Reading an antibody interface on diphthamide biosynthesis protein 3

The surface this antibody covers on diphthamide biosynthesis protein 3 is made of short strands and two cysteine-bearing loops, with a small acidic helix at one edge. All structures and effects on binding described here come from computer models of the interface, and none has been measured.

The target's sequence is MSTYDQIEIEDMTFHPDSQMFTYPCPCGDRFQILLDDMFDGEAIAVCPSCSLMIDVIFEKEDLDEYYEEAGIAPPQPIAAAA

The starting antibody Fv is VH: QVQLVQSGAEVKKPGSSVKVSCKASGGTLSDGTLSWVRQAPGQGLEWMGWILPGYGITNYAQKFQGRVIITADESSNTAYMELNSLKSEDTAVYYCAKSIVTIDDYGHEEYNQALGIWGQGTMVTVSS VL: DIVLTQTPLSLPVSLGDQASISCRSSQSVVDIFGNNDFHWYLQKPGQSPKLLIYKISNRFSGVPDRFSGSGSGTDFTLKISRVEAEDLGVYFCSQVGHKNTITFGAGTKLELK

Computed backbone of the complex, before any changes:
């Protein structure tokens, strides 16, 4: 009940340089969520001007194409010392 | 197309408050933000704040923070601007105005703070 | 915060003249796409303001193509290629700042010589 809308990830605008997804907010700013936060399980994009929220609908494997587009690898856990 | 009709002119004494109404017709008040902008006689435009109707979210210009209260009543499709502790410098025409909707590069409807629809203005005179 | 400086403050013209109005911002504010949210309004005598140009160069609905906007960074210009009587009035520039705040310039009065 706390979100303005539910938006499919493919309907978001992806910004490869900042690894950020955005979508228009009715206040005139844009909802924002980082790719790495979505990888960590976050699905709420927040408008920085008015604090409205949307649910971003995605599966974790959907994120692979966005990491590829940005030319980076997903976050990895620290490897055990060899 | 949305039209904005404001309440009539008011004469107020210093120290009092005024509440101006702005009724939308031909559409909903709730699409995007509604701003209040004032203009003192012979002067320029001064933004006071906006409201995102339905959510009660407001953003006030720093100059008016603490003196202005902007509200909306969705059931009557009407927004209000209340200005407290009036001074002679508050003598002005007060406008309500709504943001426009455009299409972004991805085909989405995008709201912005370009004010495309304006009310007729309400003269508020503050004099002793 | 943002200060918009319009020049000139008064611009006397003859009908048919080309007119140019400048607006300078004290700071550049861009959206996530790198674009300035910079707008122009006209207020004719006795009327409410009307939107002319949004986002630097886009003419609003019903605005004649003799109006054009340009600029980037902190320097913005409105041009009228051939002034008509209906164009007389006060022109205001506007910039949207952080958290969708709005600032207006002081205005430029376009008037007959």
């Amino acid at each position: 009940m706390s979100t303005y809308d539910q938006i499919e990830i493919e309907d978001m605008t992806f910004h490869p340089d900042s690894q950020m997804f955005t979508y228009p907010c009715p206040c005139g700013d844009r909802f924002q969520i980082l790719l790495d936060d979505m990888f960590d399980g976050e699905a709420i994009a927040v408008c920085p001007s008015c604090s409205l929220m949307i649910d971003v609908i995605f599966e974790k494997e959907d994120l692979d194409e966005y990491y590829e587009e940005a030319g980076i690898a997903p976050p990895q856990p620290i490897a055990a010392a060899a | 197309q949305v039209q904005l009709v404001q309440s009539g002119a008011e004469v107020k004494k210093p120290g009092s408050s005024v509440k101006v109404s702005c009724k939308a017709s031909g559409g909903t008040l709730s699409d995007g933000t509604l701003s209040w902008v004032r203009q003192a006689p012979g002067q320029g435009l001064e933004w006071m704040g906006w409201i995102l109707p339905g959510y009660g979210i407001t953003n006030y210009a720093q100059k008016f923070q603490g003196r202005v209260i902007i509200t909306a009543d969705e059931s009557s499709n009407t927004a209000y601007m209340e200005l407290n502790s009036l001074k002679s410098e508050d003598t002005a025409v007060y406008y309500c105005a709504k943001s426009i909707v455009t299409i972004d590069d991805y085909g989405h409807e995008e709201y912005n703070q370009a004010l495309g629809i304006w009310g007729q203005g309400t003269m508020v005179t503050v004099s002793s | 915060d943002i200060v918009l400086t319009q020049t000139p403050l008064s611009l006397p013209v003859s009908l048919g003249d080309q007119a140019s109005i400048s607006c300078r911002s004290s700071q550049s504010v861009v959206d996530i796409f790198g674009n300035n949210d910079f707008h122009w309004y006209l207020q004719k005598p006795g009327q409410s303001p009307k939107l002319l140009i949004y986002k630097i160069s886009n003419r609003f609905s019903g605005v004649p193509d003799r109006f054009s906007g340009s600029g980037s960074g902190t320097d913005f210009t409105l041009k009228i290629s051939r002034v008509e009587a209906e164009d007389l009035g006060v022109y205001f520039c506007s910039q949207v700042g952080h958290k969708n705040t709005i600032t207006f310039g002081a205005g430029t009065k376009l008037e007959l010589k």

Residues are numbered sequentially along each chain, not by an antibody convention. Every substitution is in the antibody, and each design is built on, and compared with, the best design so far, initially the starting Fv.

Problem. Heavy-chain Tyr106 in CDR-H3 rests on target Thr13. In CDR-L1, light-chain Ile32 grazes target Met20, and light-chain Phe33 lies against target His15 and Arg30. What do heavy-chain Y106W and light-chain I32P and F33M do?

Solution. The design is predicted to bind more weakly. The methionine keeps its partners and adds target Thr22, and the proline only skims the surface. The tryptophan finds no stable contact, while heavy-chain Asp104 loses its salt bridge to target Arg30 and heavy-chain His108 its hydrogen bond to the target Asp11 backbone. CDR-H3 may have shifted.

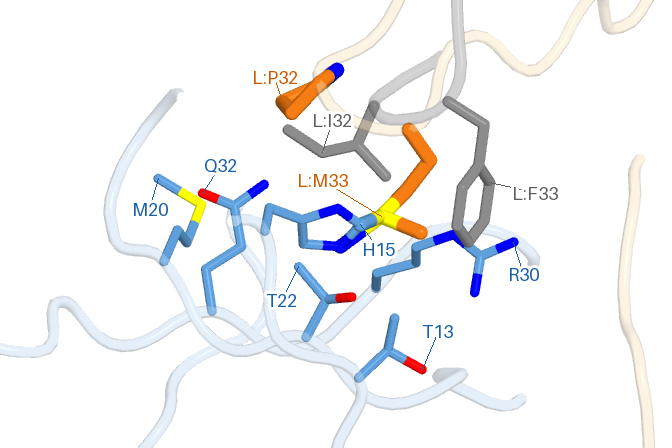
Light-chain F33M and I32P near target His15, Met20, Thr22 and Arg30, with old side chains gray, new ones orange and target residues blue. Here and below, any dashes link polar atoms that lie close in one sampled model; the text counts only contacts that most of the models share.

Problem. Heavy-chain Leu52 in CDR-H2 touches target Pro26 and Leu52, and heavy-chain Tyr111 in CDR-H3 also covers that proline. How do heavy-chain L52M and Y111L fare, together with Y106V beside target Thr13?

Solution. The combination is computed to be unfavorable. The new leucine still meets Pro26, but the valine lets go of Thr13. The methionine trades target Leu52 for Cys27 and Cys50, and heavy-chain Trp50 loses Cys27. A longer, unbranched side chain may disturb the fit around this loop.

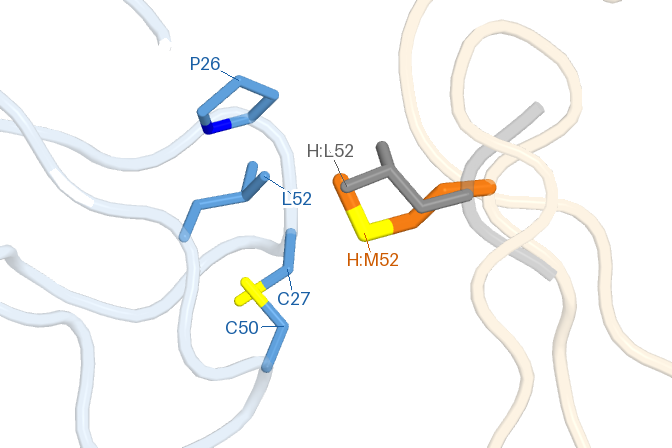
Heavy-chain L52M with target Pro26, Cys27, Cys50 and Leu52.

Problem. Heavy-chain Thr33 in CDR-H1 and Trp50 in CDR-H2 both press against target Cys27. What follows from heavy-chain T33M and W50L, plus light-chain F33W beside target His15 and Arg30?

Solution. This design is predicted to bind much more weakly, and its position on the target is too uncertain to read contacts. Lengthening one neighbor of Cys27 while shrinking the other plausibly spoils their shared fit, though the light-chain tryptophan could also contribute.

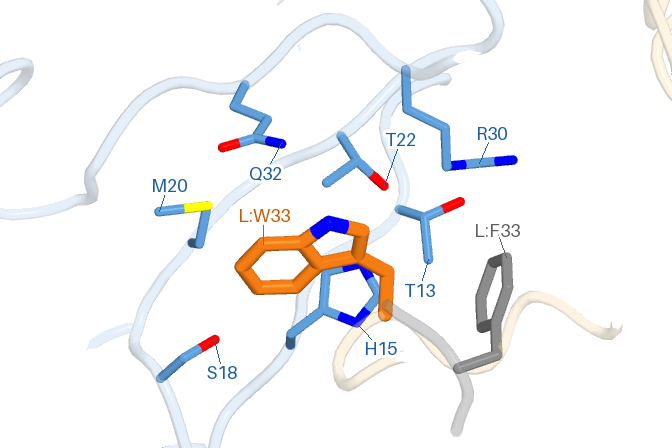
Light-chain F33W with target His15, Met20, Thr22 and Arg30.

Problem. Heavy-chain Gly32 in CDR-H1 brushes target Pro26, Tyr55 in CDR-H2 lies on target Tyr4 and Leu52, and Asp104 pairs with target Arg30. What about heavy-chain G32L, Y55L and D104N?

Solution. They are computed to be unfavorable, and no reliable arrangement of the complex emerges. Leucine lacks the flat ring that met target Tyr4, which may matter, but the substitutions cannot be judged separately.

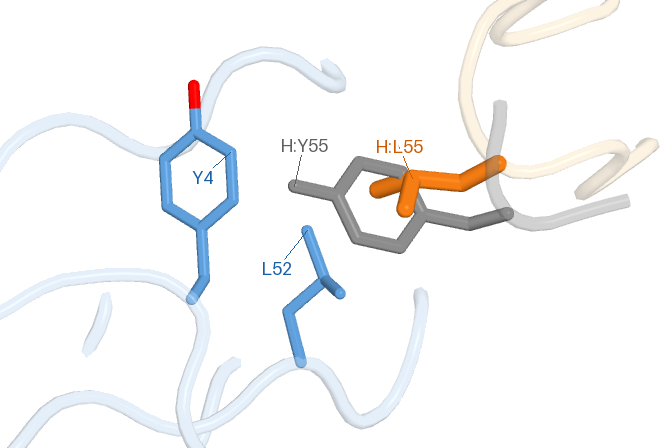
Heavy-chain Y55L with target Tyr4 and Leu52.

Problem. Heavy-chain Gly32, Leu52 and Tyr55 line the patch formed by target Tyr4, Pro26 and Leu52. What happens with heavy-chain G32R, L52E and Y55L?

Solution. The antibody is predicted to bind far more weakly, with no dependable placement. Charged groups are costly to strip of water, so glutamate and arginine probably suit this largely nonpolar patch poorly.

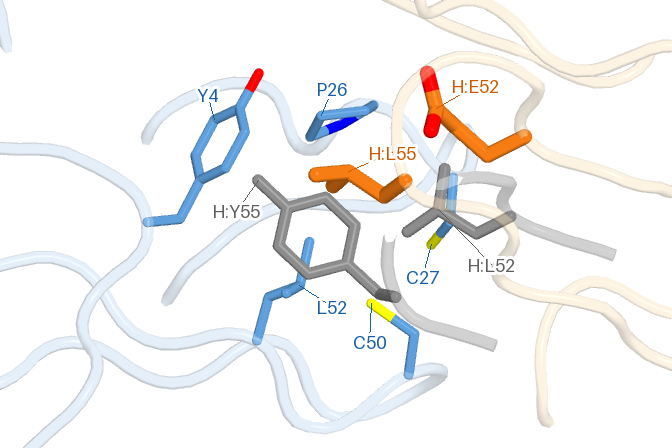
Heavy-chain L52E and Y55L with target Tyr4, Pro26, Cys50 and Leu52.

Problem. Next to heavy-chain Tyr55 in CDR-H2, Ile57 touches target Cys50 and Leu52. Heavy-chain Glu110 in CDR-H3 forms a salt bridge with target Arg30. How do heavy-chain Y55F, I57F and E110I compare?

Solution. Together they are computed to be unfavorable. Both phenylalanines keep the old partners, whereas the isoleucine settles on target Pro24. Giving up a charge pair with Arg30 is one possible cost.

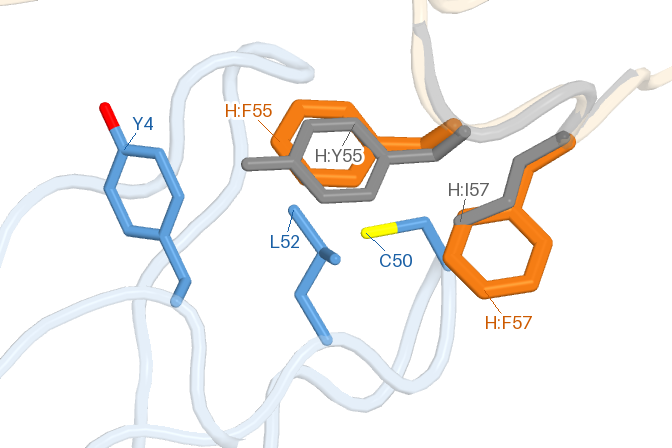
Heavy-chain Y55F and I57F with target Tyr4, Cys50 and Leu52.

Problem. Heavy-chain His108 hydrogen-bonds to the target Asp11 backbone and leans on target Tyr23 and Pro24. What does heavy-chain H108L do alongside Y106F, at target Thr13, and I57A, at target Cys50 and Leu52?

Solution. The design is predicted to bind more weakly, and the model cannot place it with confidence. Alanine offers less nonpolar surface than isoleucine, and leucine lacks histidine's polar ring, so both sides of the interface may suffer.

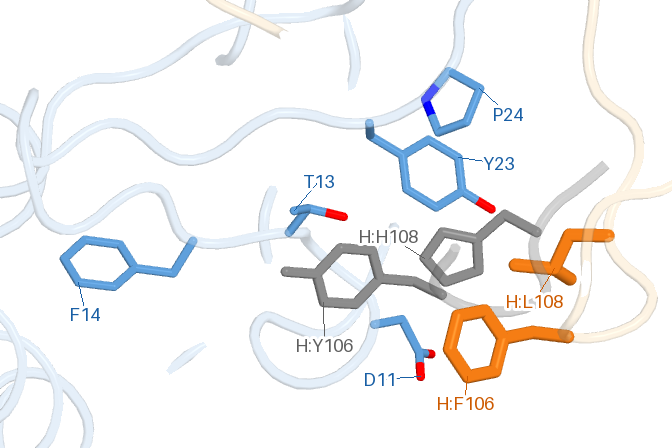
Heavy-chain H108L and Y106F with target Asp11, Thr13, Tyr23 and Pro24.

Problem. Heavy-chain Tyr55 and Ile57 share target Leu52, while light-chain Ile32 just reaches target Met20. What results from heavy-chain Y55R and I57V with light-chain I32T?

Solution. The set is computed to be unfavorable, and its contacts cannot be read reliably. A charged arginine and a shorter valine probably cover the nonpolar target Leu52 less well.

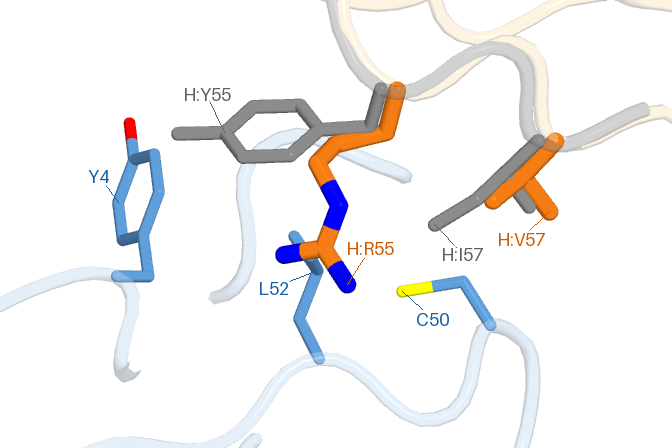
Heavy-chain Y55R and I57V with target Tyr4, Cys50 and Leu52.

Problem. Heavy-chain Tyr106 and His108 sit by target Thr13 and Asp11. Light-chain Lys99 in CDR-L3 skims target Pro48 and Ser49. What do heavy-chain Y106D and H108D and light-chain K99G bring?

Solution. The antibody is predicted to bind more weakly. Neither aspartate holds a contact, heavy-chain Asp104 loses target Arg30, and the glycine only grazes Ser49. Added negative charge is probably repelled by target Glu10 and Asp11.

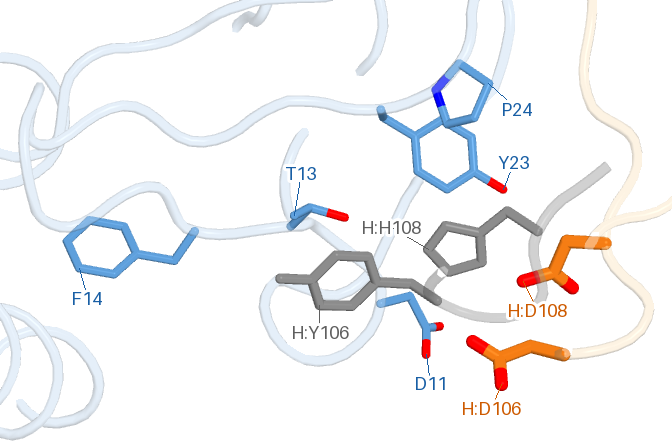
Heavy-chain H108D and Y106D with target Asp11, Thr13, Tyr23 and Pro24.

Problem. Heavy-chain Gly32 lightly meets target Pro26, which Tyr111 covers, and light-chain Ile32 borders target Met20. How do heavy-chain G32L and Y111F and light-chain I32M fare?

Solution. They are computed to be unfavorable. The leucine does reach Pro26, and the phenylalanine spans target Pro24, Cys25 and Pro26. However, the methionine has no lasting partner, and CDR-H3 loses links to target Asp11, Thr13 and Arg30. Extra local packing may come at the expense of the overall fit.

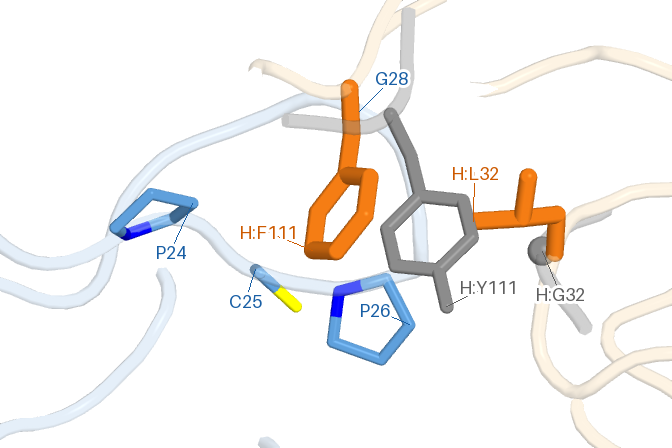
Heavy-chain Y111F and G32L with target Pro24, Cys25 and Pro26.

Problem. Heavy-chain Leu52, Ile57 and Tyr111 together cover target Pro26, Cys50 and Leu52. What happens with heavy-chain L52V, I57W and Y111F?

Solution. The design is predicted to bind much more weakly, and no trustworthy complex results. All the replacements are hydrophobic, so shape is the likelier issue: valine is shorter than leucine, and tryptophan far bulkier than isoleucine.

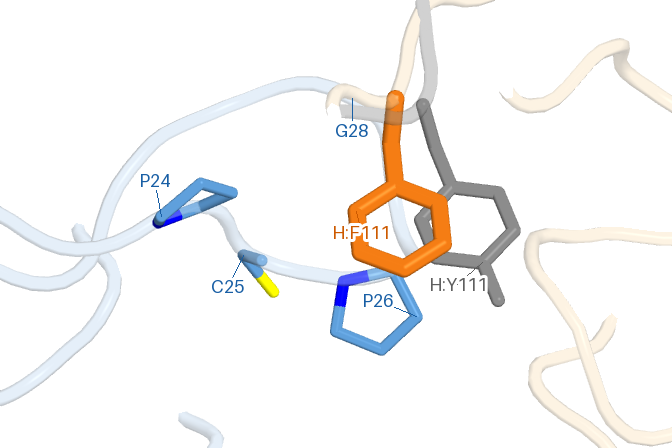
Heavy-chain Y111F with target Pro24, Cys25, Pro26 and Gly28.

Problem. Heavy-chain Tyr55 meets target Tyr4 and Leu52, Tyr106 meets target Thr13, and light-chain Lys99 brushes target Pro48 and Ser49. What do heavy-chain Y55F and Y106F and light-chain K99H do?

Solution. These modest substitutions are computed to be unfavorable. Every new residue keeps its predecessor's partners, so the contacts do not explain the result.

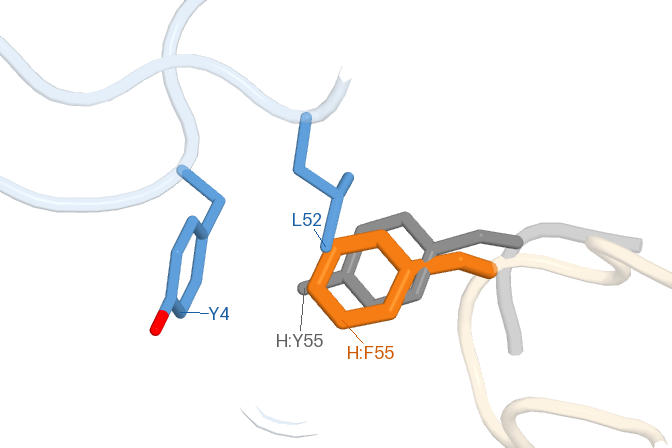
Heavy-chain Y55F with target Tyr4 and Leu52.

Problem. Consider again heavy-chain Leu52, Ile57 and Tyr111, over target Pro26, Cys50 and Leu52. What about heavy-chain L52F, I57V and Y111F?

Solution. This version is predicted to bind far more weakly, and its placement is uncertain. Enlarging heavy-chain position 52 while shrinking 57 fails as the opposite pairing did, suggesting a closely fitted patch, although both designs also carry Y111F.

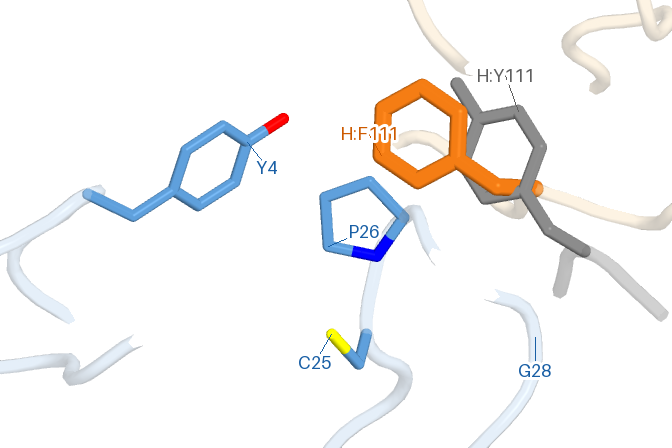
Heavy-chain Y111F with target Tyr4, Cys25, Pro26 and Gly28.

Problem. Heavy-chain Leu52 touches target Pro26 and Leu52. Light-chain Phe33 touches target His15 and Arg30, and Lys99 grazes target Pro48 and Ser49. What follows from heavy-chain L52G and light-chain F33Y and K99R?

Solution. The outcome is computed to be unfavorable. The tyrosine lies on target Met20, Thr22 and Arg30 and hydrogen-bonds to target Asp29 and Gln32, while the arginine just reaches Ser49. But the glycine has no stable contact, and heavy-chain Tyr55 loses both partners. Lost CDR-H2 packing probably outweighs the new bonds.

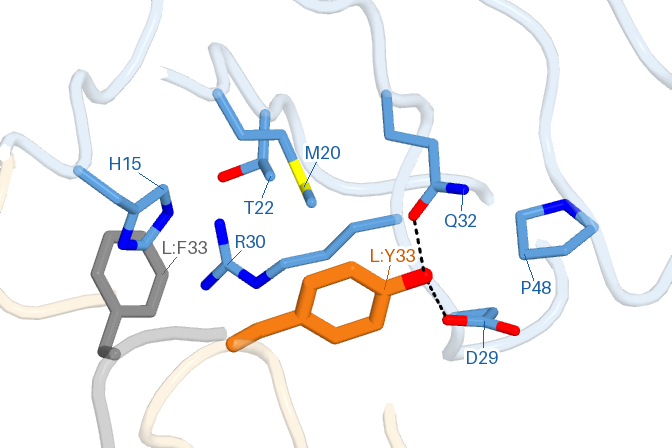
Light-chain F33Y with target His15, Asp29, Arg30 and Gln32, the old binder laid onto the new pose.

Problem. Heavy-chain Gly32 and Tyr111 flank target Pro26, and His108 meets target Asp11, Tyr23 and Pro24. How do heavy-chain G32M, H108V and Y111Q fare?

Solution. The antibody is predicted to bind more weakly, with no well-defined position on the target. Prolines pack well against flat rings, so removing the rings beside Pro24 and Pro26 may be responsible.

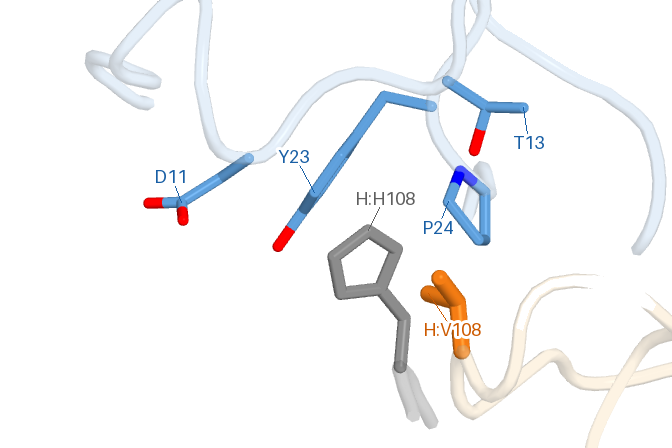
Heavy-chain H108V with target Asp11, Thr13, Tyr23 and Pro24.

Problem. Light-chain Asn35 in CDR-L1 has no regular target partner. Light-chain Asn100 in CDR-L3 hydrogen-bonds to the target Cys27 backbone and touches target Gly28 and Asp29. What do light-chain N35D and N100Q do, with heavy-chain Y55F over target Tyr4 and Leu52?

Solution. The design is predicted to bind more tightly and becomes the best design so far, carrying all three substitutions forward. The aspartate forms a salt bridge with target Arg30. The longer glutamine keeps the old contacts and also packs against Cys27, and the phenylalanine keeps its partners. Heavy-chain Asp104, Tyr106 and His108 lose their respective links to target Arg30, Thr13 and the Asp11 backbone, so these appear dispensable. Since Y55F also featured in unfavorable designs, the light-chain pair is the likelier source of the gain.

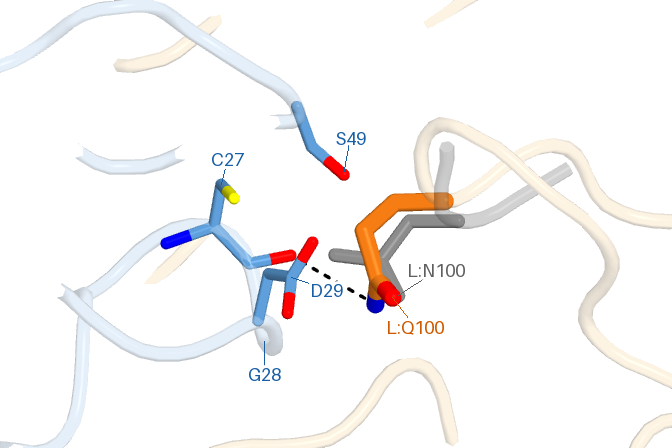
Light-chain N100Q with target Cys27, Gly28, Asp29 and Ser49.

Problem. Heavy-chain Ile57 now touches target Leu52, heavy-chain Asn112 in CDR-H3 grazes target Gly28, and light-chain Gln100 covers target Cys27 through Asp29. What happens with heavy-chain I57V and N112D and light-chain Q100N?

Solution. This design is predicted to bind much more weakly and is set aside. The valine swaps Leu52 for target Cys50, and the aspartate has no firm contact. The asparagine keeps the backbone hydrogen bond but packs only against Gly28. Shorter side chains and a negative charge near target Asp29 could each contribute.

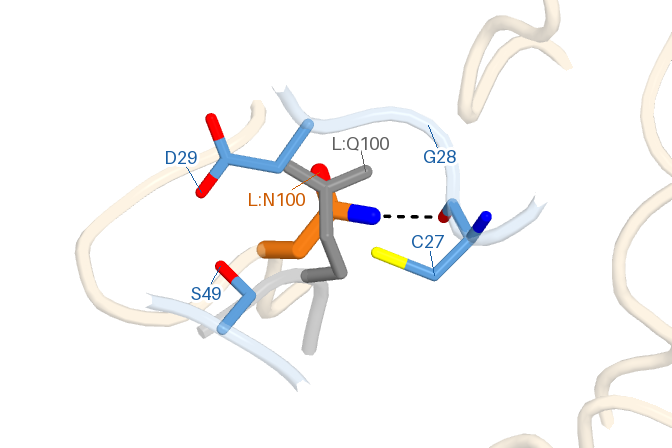
Light-chain Q100N with target Cys27, Gly28, Asp29 and Ser49.

Problem. In the best design so far, heavy-chain Asp104 and Tyr106 lack stable target contacts, and Glu109, also in CDR-H3, skims target Pro24. What do heavy-chain D104N, Y106K and E109D do?

Solution. They are computed to be favorable, and all three are kept. The lysine hydrogen-bonds to the backbone of target Glu10 and Met12, while the asparagine and aspartate only brush Pro24. Lysine can reach backbone carbonyls, and a less negative CDR-H3 probably suits this acidic edge, though no substitution is tested alone.

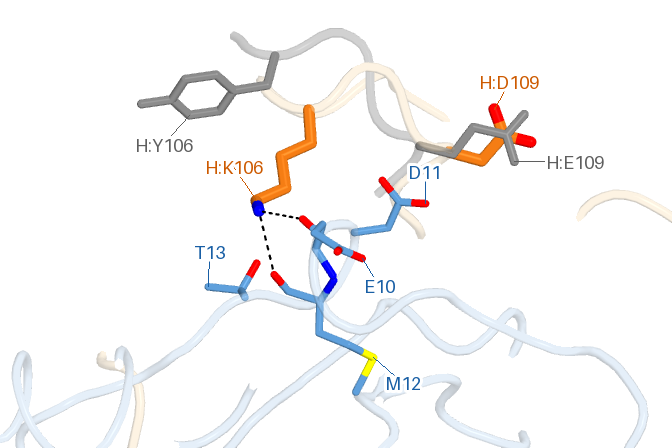
Heavy-chain Y106K and E109D with target Glu10, Asp11, Met12 and Thr13, the old binder laid onto the new pose.

The best design overall carries heavy-chain Y55F, D104N, Y106K and E109D and light-chain N35D and N100Q. It is predicted to bind much more tightly than the starting Fv, with moderate confidence in the modelled interface.

Its sequence is VH: QVQLVQSGAEVKKPGSSVKVSCKASGGTLSDGTLSWVRQAPGQGLEWMGWILPGFGITNYAQKFQGRVIITADESSNTAYMELNSLKSEDTAVYYCAKSIVTINDKGHDEYNQALGIWGQGTMVTVSS VL: DIVLTQTPLSLPVSLGDQASISCRSSQSVVDIFGDNDFHWYLQKPGQSPKLLIYKISNRFSGVPDRFSGSGSGTDFTLKISRVEAEDLGVYFCSQVGHKQTITFGAGTKLELK

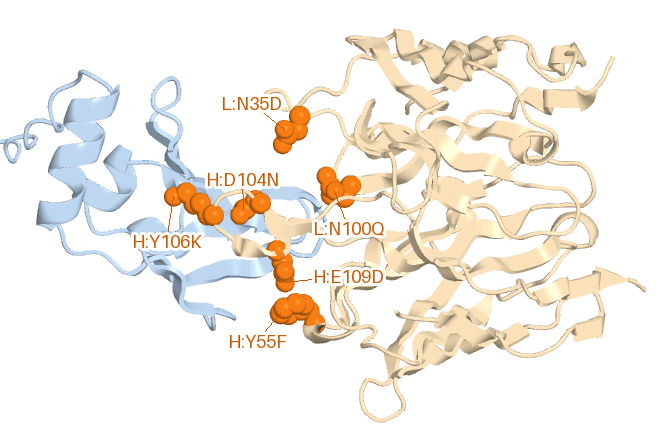
The whole final complex, with the target pale blue, the binder pale orange and side chains that differ from the start as orange spheres.

On this target, the predictions favor close-fitting cover for Pro26, Cys27 and Leu52. Heavy-chain Thr33, Trp50, Leu52 and Ile57 supply it, with aromatic rings at heavy-chain 55, over target Tyr4, and 111, over target Pro24 through Pro26. Heavy-chain His108 rests on target Asp11 and Tyr23, and light-chain Phe33 on the strands around target His15 and Arg30.

Around this core, the predictions favor matched polar groups: aspartate at light-chain 35 for target Arg30, glutamines at light-chain 100 and heavy-chain 113 along the Cys27 loop, and lysine at heavy-chain 106 for the backbone of target Glu10 and Met12. They disfavor resizing heavy-chain Leu52 or Ile57, placing charges on the nonpolar patch, and adding acids near target Asp11. Because substitutions always come in groups, these preferences remain inferences.